# Mutating a minibinder against a flavodoxin domain-containing protein

The target is a flavodoxin domain-containing protein: MRRIVYAGSTFYTGDTLAETLLEYARALARHGIADTVFVPGRTTQGDYDRVELLLGPASQIVSEPVELMGAELEDADLVAHLQELTEQLAPRKPQTESAEEADETDARDYDERL

The starting minibinder is: SDEVLPPPEEQLRGAREELRVMLEKAERYLPPRDAREFRRAVDETAAAMDRLGPDDIEEFQRLFERIARLFVEYMRRQ

Co-folded model of the target and the binder:
């Protein structure tokens, strides 16, 4: 189990989840971009909680080891998803549709807001 | 130990994108009243940050921590 400190709040999550989360946060920060992530956790009282975090270059996140006080929180699907997102940031994202220089006006006409 | 906190200049440069993403999520998932309240808070925070520079990193970090905490609180209502 690890203690996560974020935005003045504290919650607890599993070792693999915490490690994976911080690797993703580092990747986002290195690229100057942001994303939100729902993370399963426990409160100080031991109650299950889901915390949505905003990760990016201006947000601080800290992970500290704590004694194991019960069953470790695991979420293999979330771990795999975050690892995939992290890997997508390591290589440059391919531009599949606008590879040609001849149609430079088309993709931007979609009014992409994100 | 494990910490993610980029250098101050990178934090300043990236904060606008973080506010944008935060607001996008709030407007997509929150009830309209809550989304309007959060947008107002984001706009106030952005205006305060516009008055800051590299010498004001501690005030900048306090502003960002406050809006990030507010985001977590609003999203938890869902």

All structures and changes in binding here are computed, and none has been checked by experiment.

1. Ser1→Ala with Glu18→Gln is predicted to bind worse than the starting design, which remains our reference. In the binder's first helix, Glu18 hydrogen-bonds to the target backbone at Gly56, Ala58 and Ser59. Gln18 still reaches Ala58 and Ser59 but loses the Gly56 bond. An acid may suit this loop better than an amide, though Ala1 could also contribute.

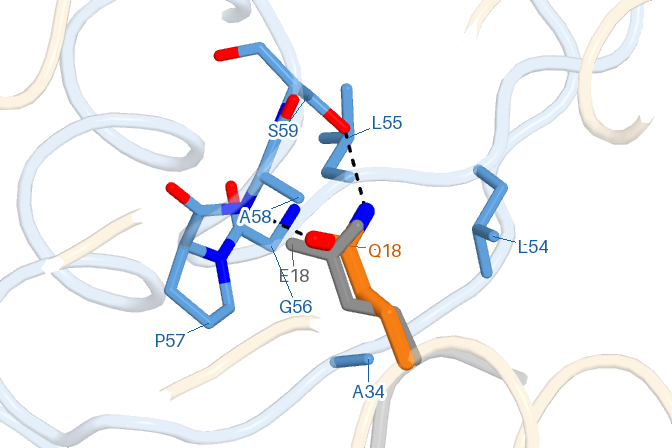
Glu18→Gln beside target Gly56, Ala58 and Ser59, with the old side chain gray, the new one orange and target residues blue. In every panel, a dashed line is a polar contact in that particular model; the text counts only contacts that most of the models share.

2. Asp2→Glu, Lys25→Arg, Glu65→Gln and Met75→Phe together improve predicted binding and give us a new reference. On the binder's strand, the longer Glu2 forms a salt bridge with target Arg26 instead of Arg2. Arg25 adds a hydrogen bond to target Thr36 and a salt bridge to Glu52, which Phe75 touches as methionine did. Gln65 trades target Ala7 and Gly8 for a hydrogen bond to Gln60. The new charge pairs may help, but no mutation is isolated.

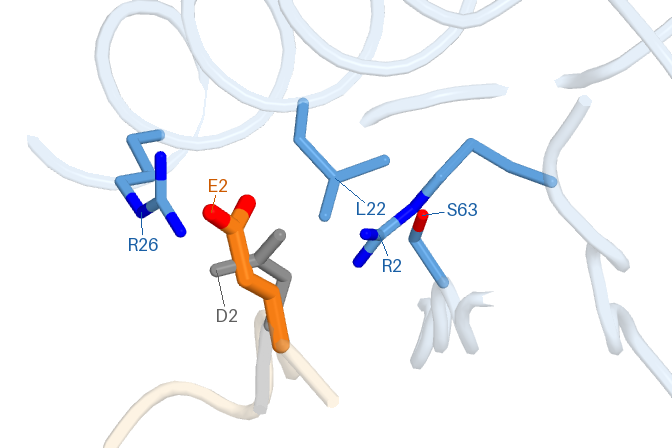
Asp2→Glu with target Arg2, Arg26 and Ser63.

3. With Pro6→Trp and Glu18→Asp, we have a better predicted binder, and both mutations carry forward. Trp6, in the loop after the strand, keeps target Ala29 and exchanges Pro57 for Arg30. The shorter Asp18 retains the charge and the bond to target Ala58's backbone but lets go of Ala34 and Ser59. The contacts do not clearly explain the gain.

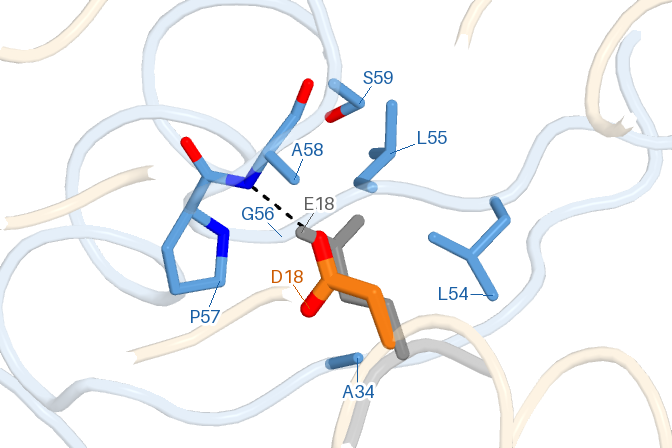
Glu18→Asp near target Leu54, Gly56, Pro57 and Ala58.

4. Glu2→Leu, Phe64→Leu, Phe71→Ala and Arg76→Phe make a candidate that is far less likely to bind, by the model. No reliable complex emerges, so we can only ask what is removed. The salt bridges to target Arg26 and Asp49 go, as do the third helix's rings against target Ala58 and Ser59 (Phe64) and Thr36 and Glu52 (Phe71). Any of these could matter.

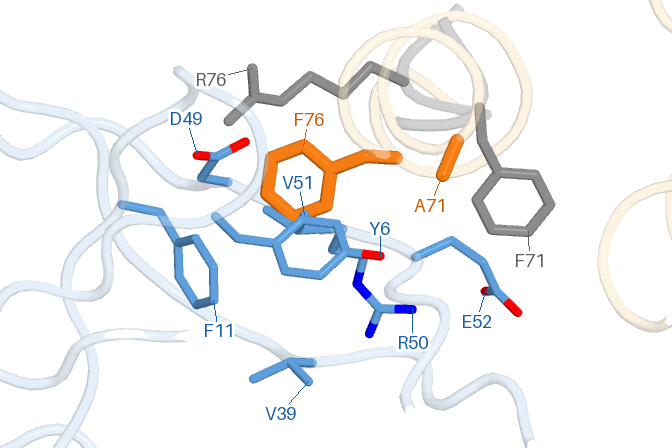
Arg76→Phe and Phe71→Ala laid onto the reference pose, near target Asp49 and Glu52.

5. Ser1→Ile, Glu2→Asp, Phe71→Leu and Arg76→Asp sharply reduce predicted binding, and the binder's placement is uncertain. The starting design accommodated Asp2, and Ser1 only grazes the target. Likelier causes are the lost Phe71 ring, or Asp76 bringing a negative charge to target Asp49.

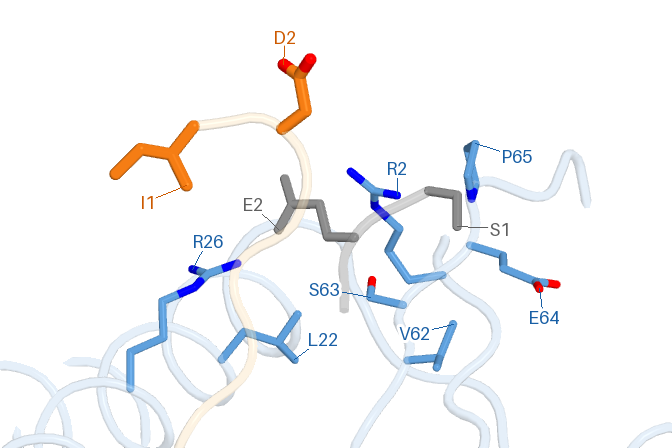
Glu2→Asp and Ser1→Ile laid onto the reference pose, near target Arg26 and Ser63.

6. Glu3→Val leaves predicted binding essentially unchanged, so the reference stands. This strand position loses its hydrogen bond to target Gln60 but still rests against Val62. The bond seems dispensable, at least with a strand-friendly valine in its place.

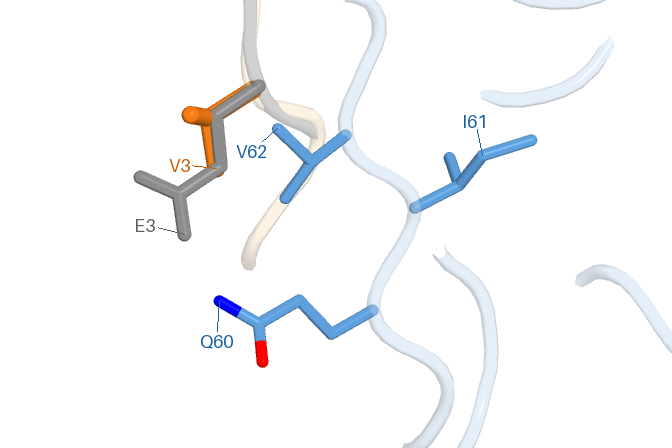
Glu3→Val beside target Gln60, Ile61 and Val62.

7. Trp6→Gly is expected to give a stronger binder, and it becomes the reference. The ring's contacts with target Ala29 and Arg30 disappear, while Gly6 makes a backbone hydrogen bond with Pro57. Binder Leu5 now reaches target Ala58, although Asp18 loses its bond there. Glycine's flexibility probably lets the loop settle closer, which seems to be worth more than a large side chain.

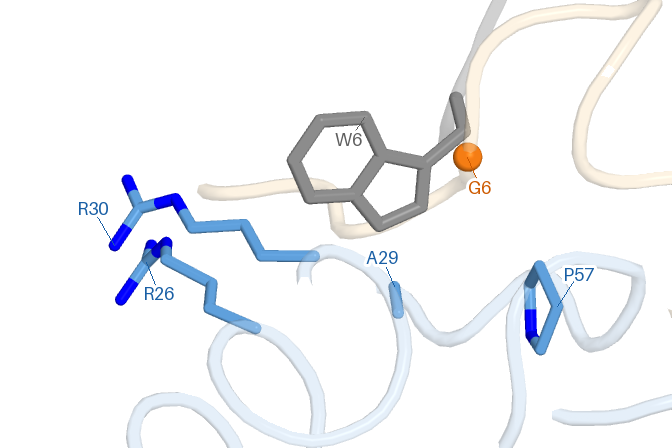
Trp6→Gly near target Ala29, Arg30 and Pro57.

8. Gln11→Leu is predicted to bind much worse. Gln11, in the first helix, lies against target Pro57 and Ala58, whereas leucine finds no stable partner. The binder's strand also loses its bonds to target Ser63 and Gln60. A polar side chain may help seat this region, but the contacts do not show how.

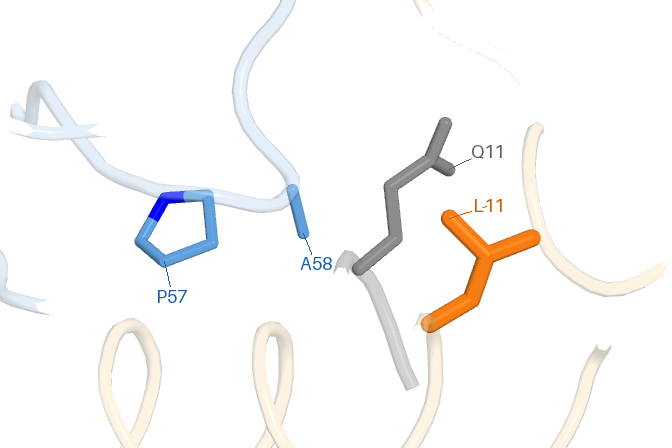
Gln11→Leu with target Pro57 and Ala58.

9. Combine Glu2→Asn, Glu3→Gln, Val4→Phe and Phe71→Lys, and we expect a far weaker binder. The model cannot place it convincingly. Val4 normally nestles among target Leu22, Ala25, Arg26 and Ile61, where a ring may not fit. Asn2 also gives up the charge facing target Arg26, and Lys71 replaces an aromatic surface with a flexible cation.

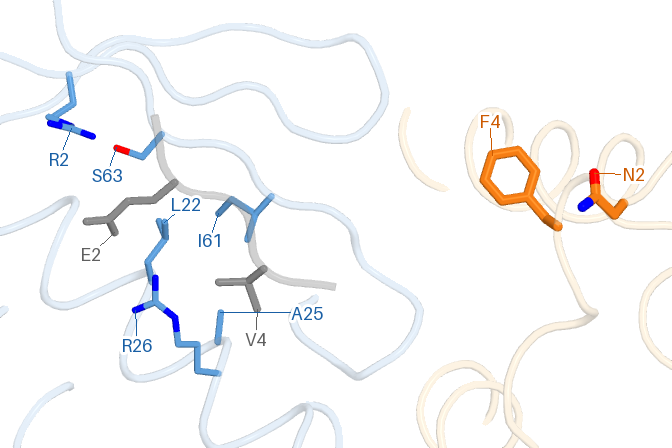
Val4→Phe and Glu2→Asn laid onto the reference pose, near target Leu22, Ala25, Arg26 and Ile61.

10. Leu5→Ala, Gly6→Ser, Asp18→Glu and Val21→Pro leave predicted binding about where it was, and none is kept. Ala5 holds on to target Gln60 but not Ala58, and Ser6 touches Pro57 without the backbone bond. Pro21 retains only target Leu54, while Glu18 reaches Ala34 and Gly56 and bonds to Ala58's backbone. Gains and losses may be cancelling.

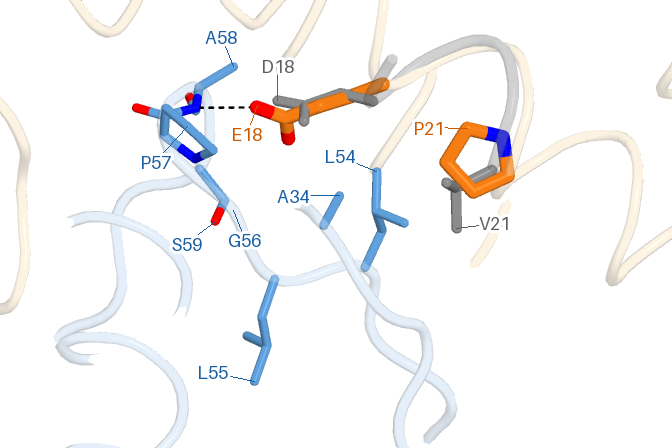
Asp18→Glu and Val21→Pro near target Ala34, Leu54 and Ala58.

11. With Glu3→Gln and Phe71→Arg, predicted binding falls steeply, and no dependable pose remains. Position 3 has already tolerated valine, so suspicion falls on position 71. Its ring covers target Thr36, Glu52 and Leu53, and a possible charge pair with Glu52 seems a poor substitute for that flat surface.

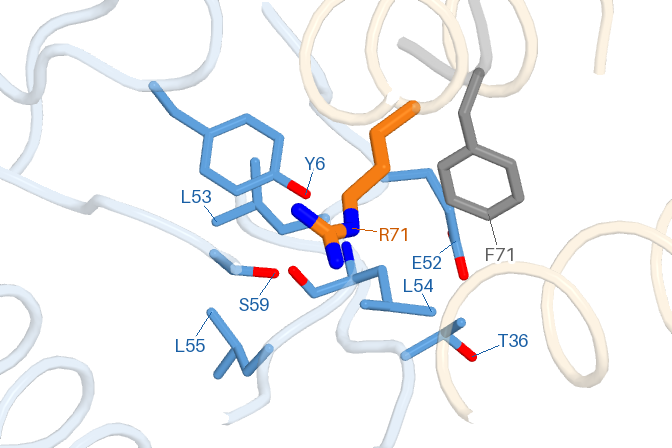
Phe71→Arg laid onto the reference pose, near target Thr36, Glu52 and Leu53.

12. Glu2→Gly, Val4→Ile, Phe64→Gln and Ala68→Met yield a much poorer predicted binder, without a trustworthy structure. Gly2 cannot form the salt bridge to target Arg26, and Gln64 removes the ring beside Ala58 and Ser59. Ile4 and Met68 add bulk at target Leu22 and Tyr6, respectively, and may crowd them. We cannot separate these effects.

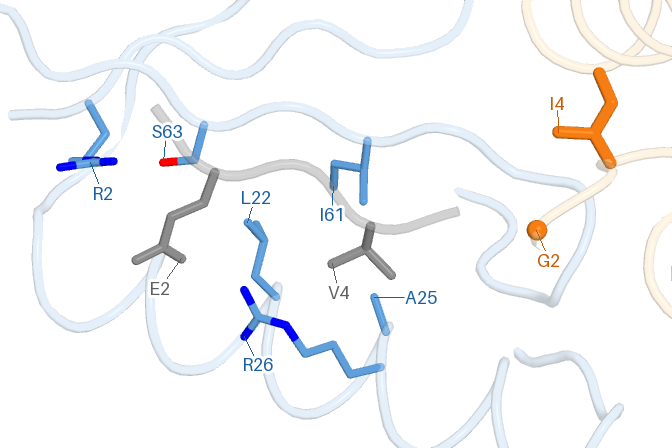
Val4→Ile and Glu2→Gly laid onto the reference pose, near target Leu22, Arg26 and Ile61.

13. Glu2→Arg, Asp18→Glu, Phe71→Asn and Arg76→Lys make binding far less likely, by the model, which settles on no clear arrangement. Glu18 has been tolerated before, and Lys76 preserves the charge facing target Asp49. More plausibly, Arg2 repels target Arg26, or the small, polar Asn71 cannot cover what the ring did.

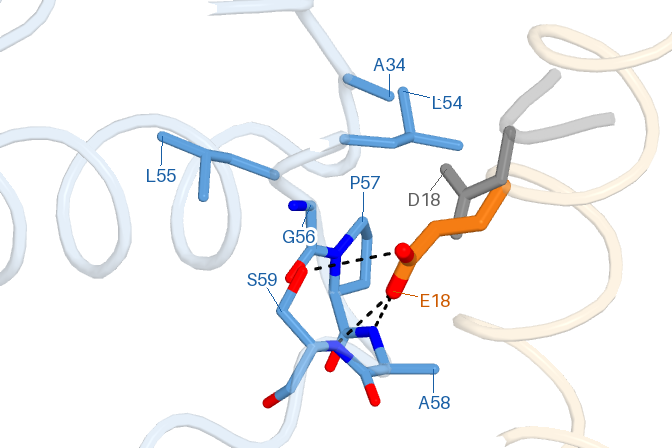
Asp18→Glu near target Leu54, Gly56 and Ala58.

14. Gly6→Leu with Asp18→Ile is expected to be a much weaker binder, and its position is unresolved. Leu6 may hinder the backbone's approach to target Pro57, although tryptophan once fitted here. Ile18 could still touch target Leu54, but its side chain offers no hydrogen bonds to the neighbouring loop. Either mutation could be responsible.

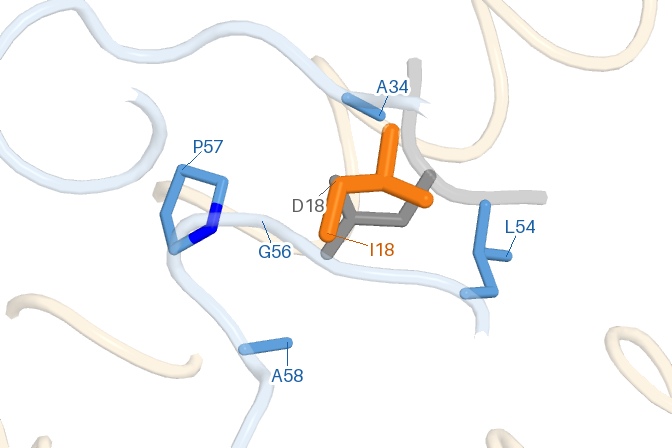
Asp18→Ile near target Leu54, Gly56, Pro57 and Ala58.

15. Leu5→Ile greatly reduces predicted binding. Leucine lies against target Ala58 and Gln60, while its isomer makes no lasting contact, and binder Glu2 loses both Arg26 and Ser63. Since alanine was tolerated in candidate 10, lost contact alone is an unlikely explanation. Branching next to the backbone may instead disturb the loop and the strand before it.

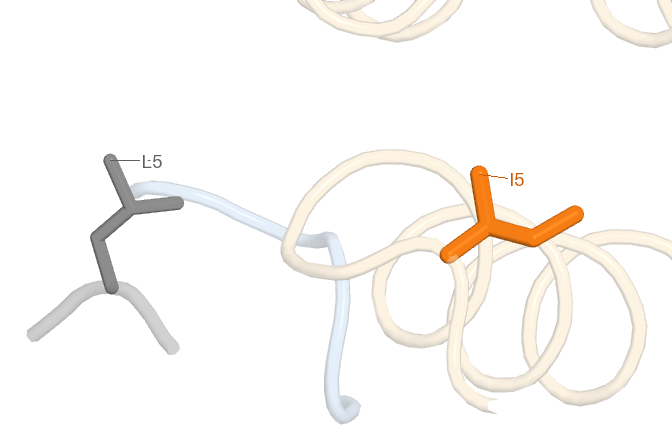
Leu5→Ile, with the reference binder laid onto the new pose and no target residue close enough to draw.

16. The candidate with Arg25→Tyr, Phe60→Val, Gln65→Leu and Phe71→Ile is predicted to bind far worse. With no credible complex, we look to the old contacts. Tyr25 forfeits the salt bridge to target Glu52, and Leu65 the hydrogen bond to Gln60. Smaller branched side chains replace the rings at target Ala58 and Thr36, so the cost may be spread widely.

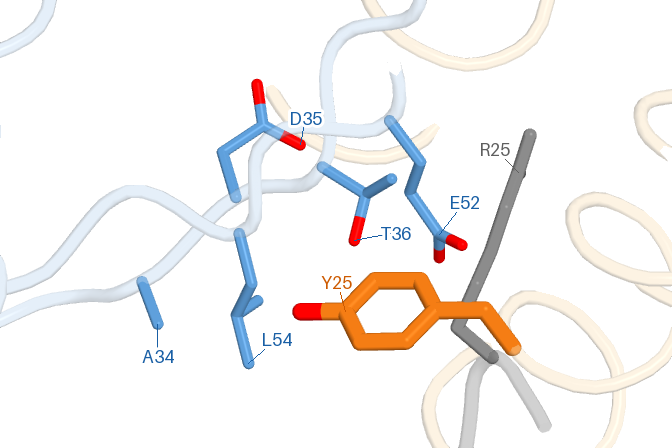
Arg25→Tyr laid onto the reference pose, near target Thr36 and Glu52.

17. For Glu3→Ala, Leu5→Phe, Glu10→Gln and Arg69→Ser, predicted binding is about the same, and we keep the reference. Ala3 leaves target Gln60 and Val62 for Leu114, while Phe5 still touches Gln60. Gln10 and Ser69 hydrogen-bond to the target backbone at Ala29 and Ala7, respectively. These bonds may offset those lost by binder Gly6 and Gln65.

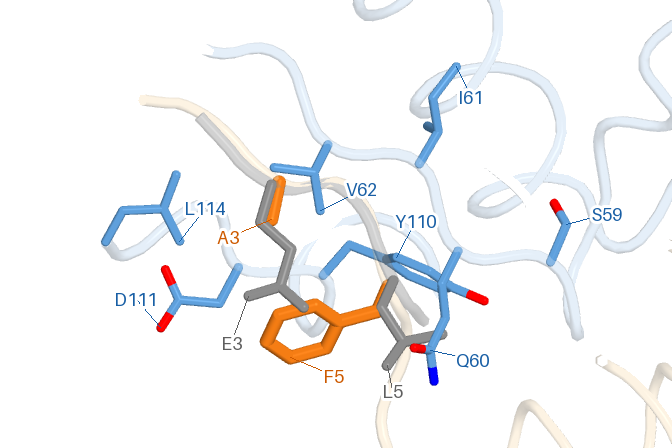
Glu3→Ala and Leu5→Phe near target Gln60, Val62 and Leu114, with the reference binder laid onto the new pose.

18. Glu2→Ser, Glu10→Ser, Val72→Leu and Phe75→Asn give a far poorer predicted binder. The pose moves, and neither serine holds a target contact. Leu72 keeps target Tyr6 but loses Val51, and Asn75 hydrogen-bonds to Glu52 where the ring used to lie. With binder Glu3 also leaving target Gln60 and Val62, a loosened strand is a plausible cause.

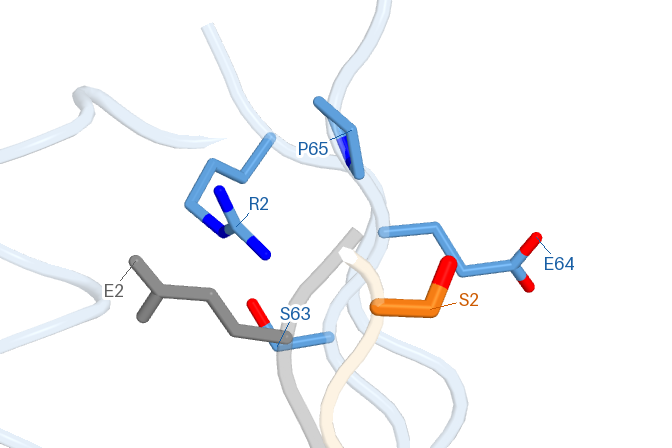
Glu2→Ser near target Arg2 and Ser63, with the reference binder laid onto the new pose.

19. Glu10→Lys with Phe64→Leu is much less likely to bind, by the model. Glu10 only brushes target Gly32 and Pro57, and lysine finds no regular partner. Leu64 keeps target Ala58 but loses Ser59, and binder Glu2 releases Arg26 and Ser63. Either the reversed charge or the missing ring might unsettle the complex.

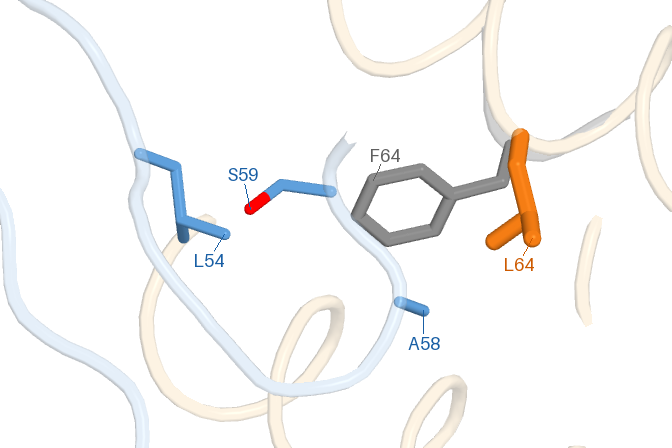
Phe64→Leu beside target Leu54, Ala58 and Ser59.

The best design is candidate 7, which has a confidently modelled interface and is predicted to bind far better than the start. It carries Asp2→Glu, Pro6→Gly, Glu18→Asp, Lys25→Arg, Glu65→Gln and Met75→Phe.

Its sequence is: SEEVLGPPEEQLRGAREDLRVMLERAERYLPPRDAREFRRAVDETAAAMDRLGPDDIEEFQRLFQRIARLFVEYFRRQ

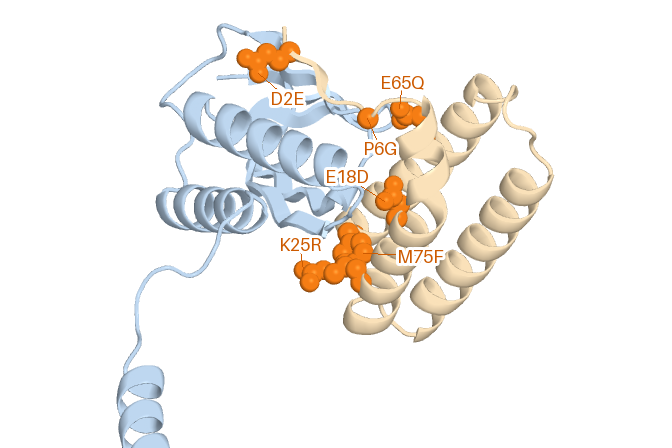
The final complex, with the target pale blue, the binder pale orange and side chains that differ from the start as orange spheres.

So what does this target want? The predictions favor a short binder strand paired with target Ile61 and Ser63, with an acid at position 2 near target Arg26 and a compact valine at 4. Position 3 is permissive. Along the target loop from Pro57 to Gln60, they favor leucine over isoleucine at binder position 5, glycine over tryptophan at 6, and glutamine over leucine at 11, each preference resting on a single mutation.

The evidence for the rest of the helical surface comes from combined mutations. It favors an acid at binder position 18, arginines at 25 and 76 facing target Glu52 and Asp49, and phenylalanines at 64 and 71. Every candidate that replaces either ring is predicted to bind far worse, even with leucine. Avoid giving up those rings, enlarging Val4, placing like charges opposite target Arg26 or Asp49, or loosening the binder's strand.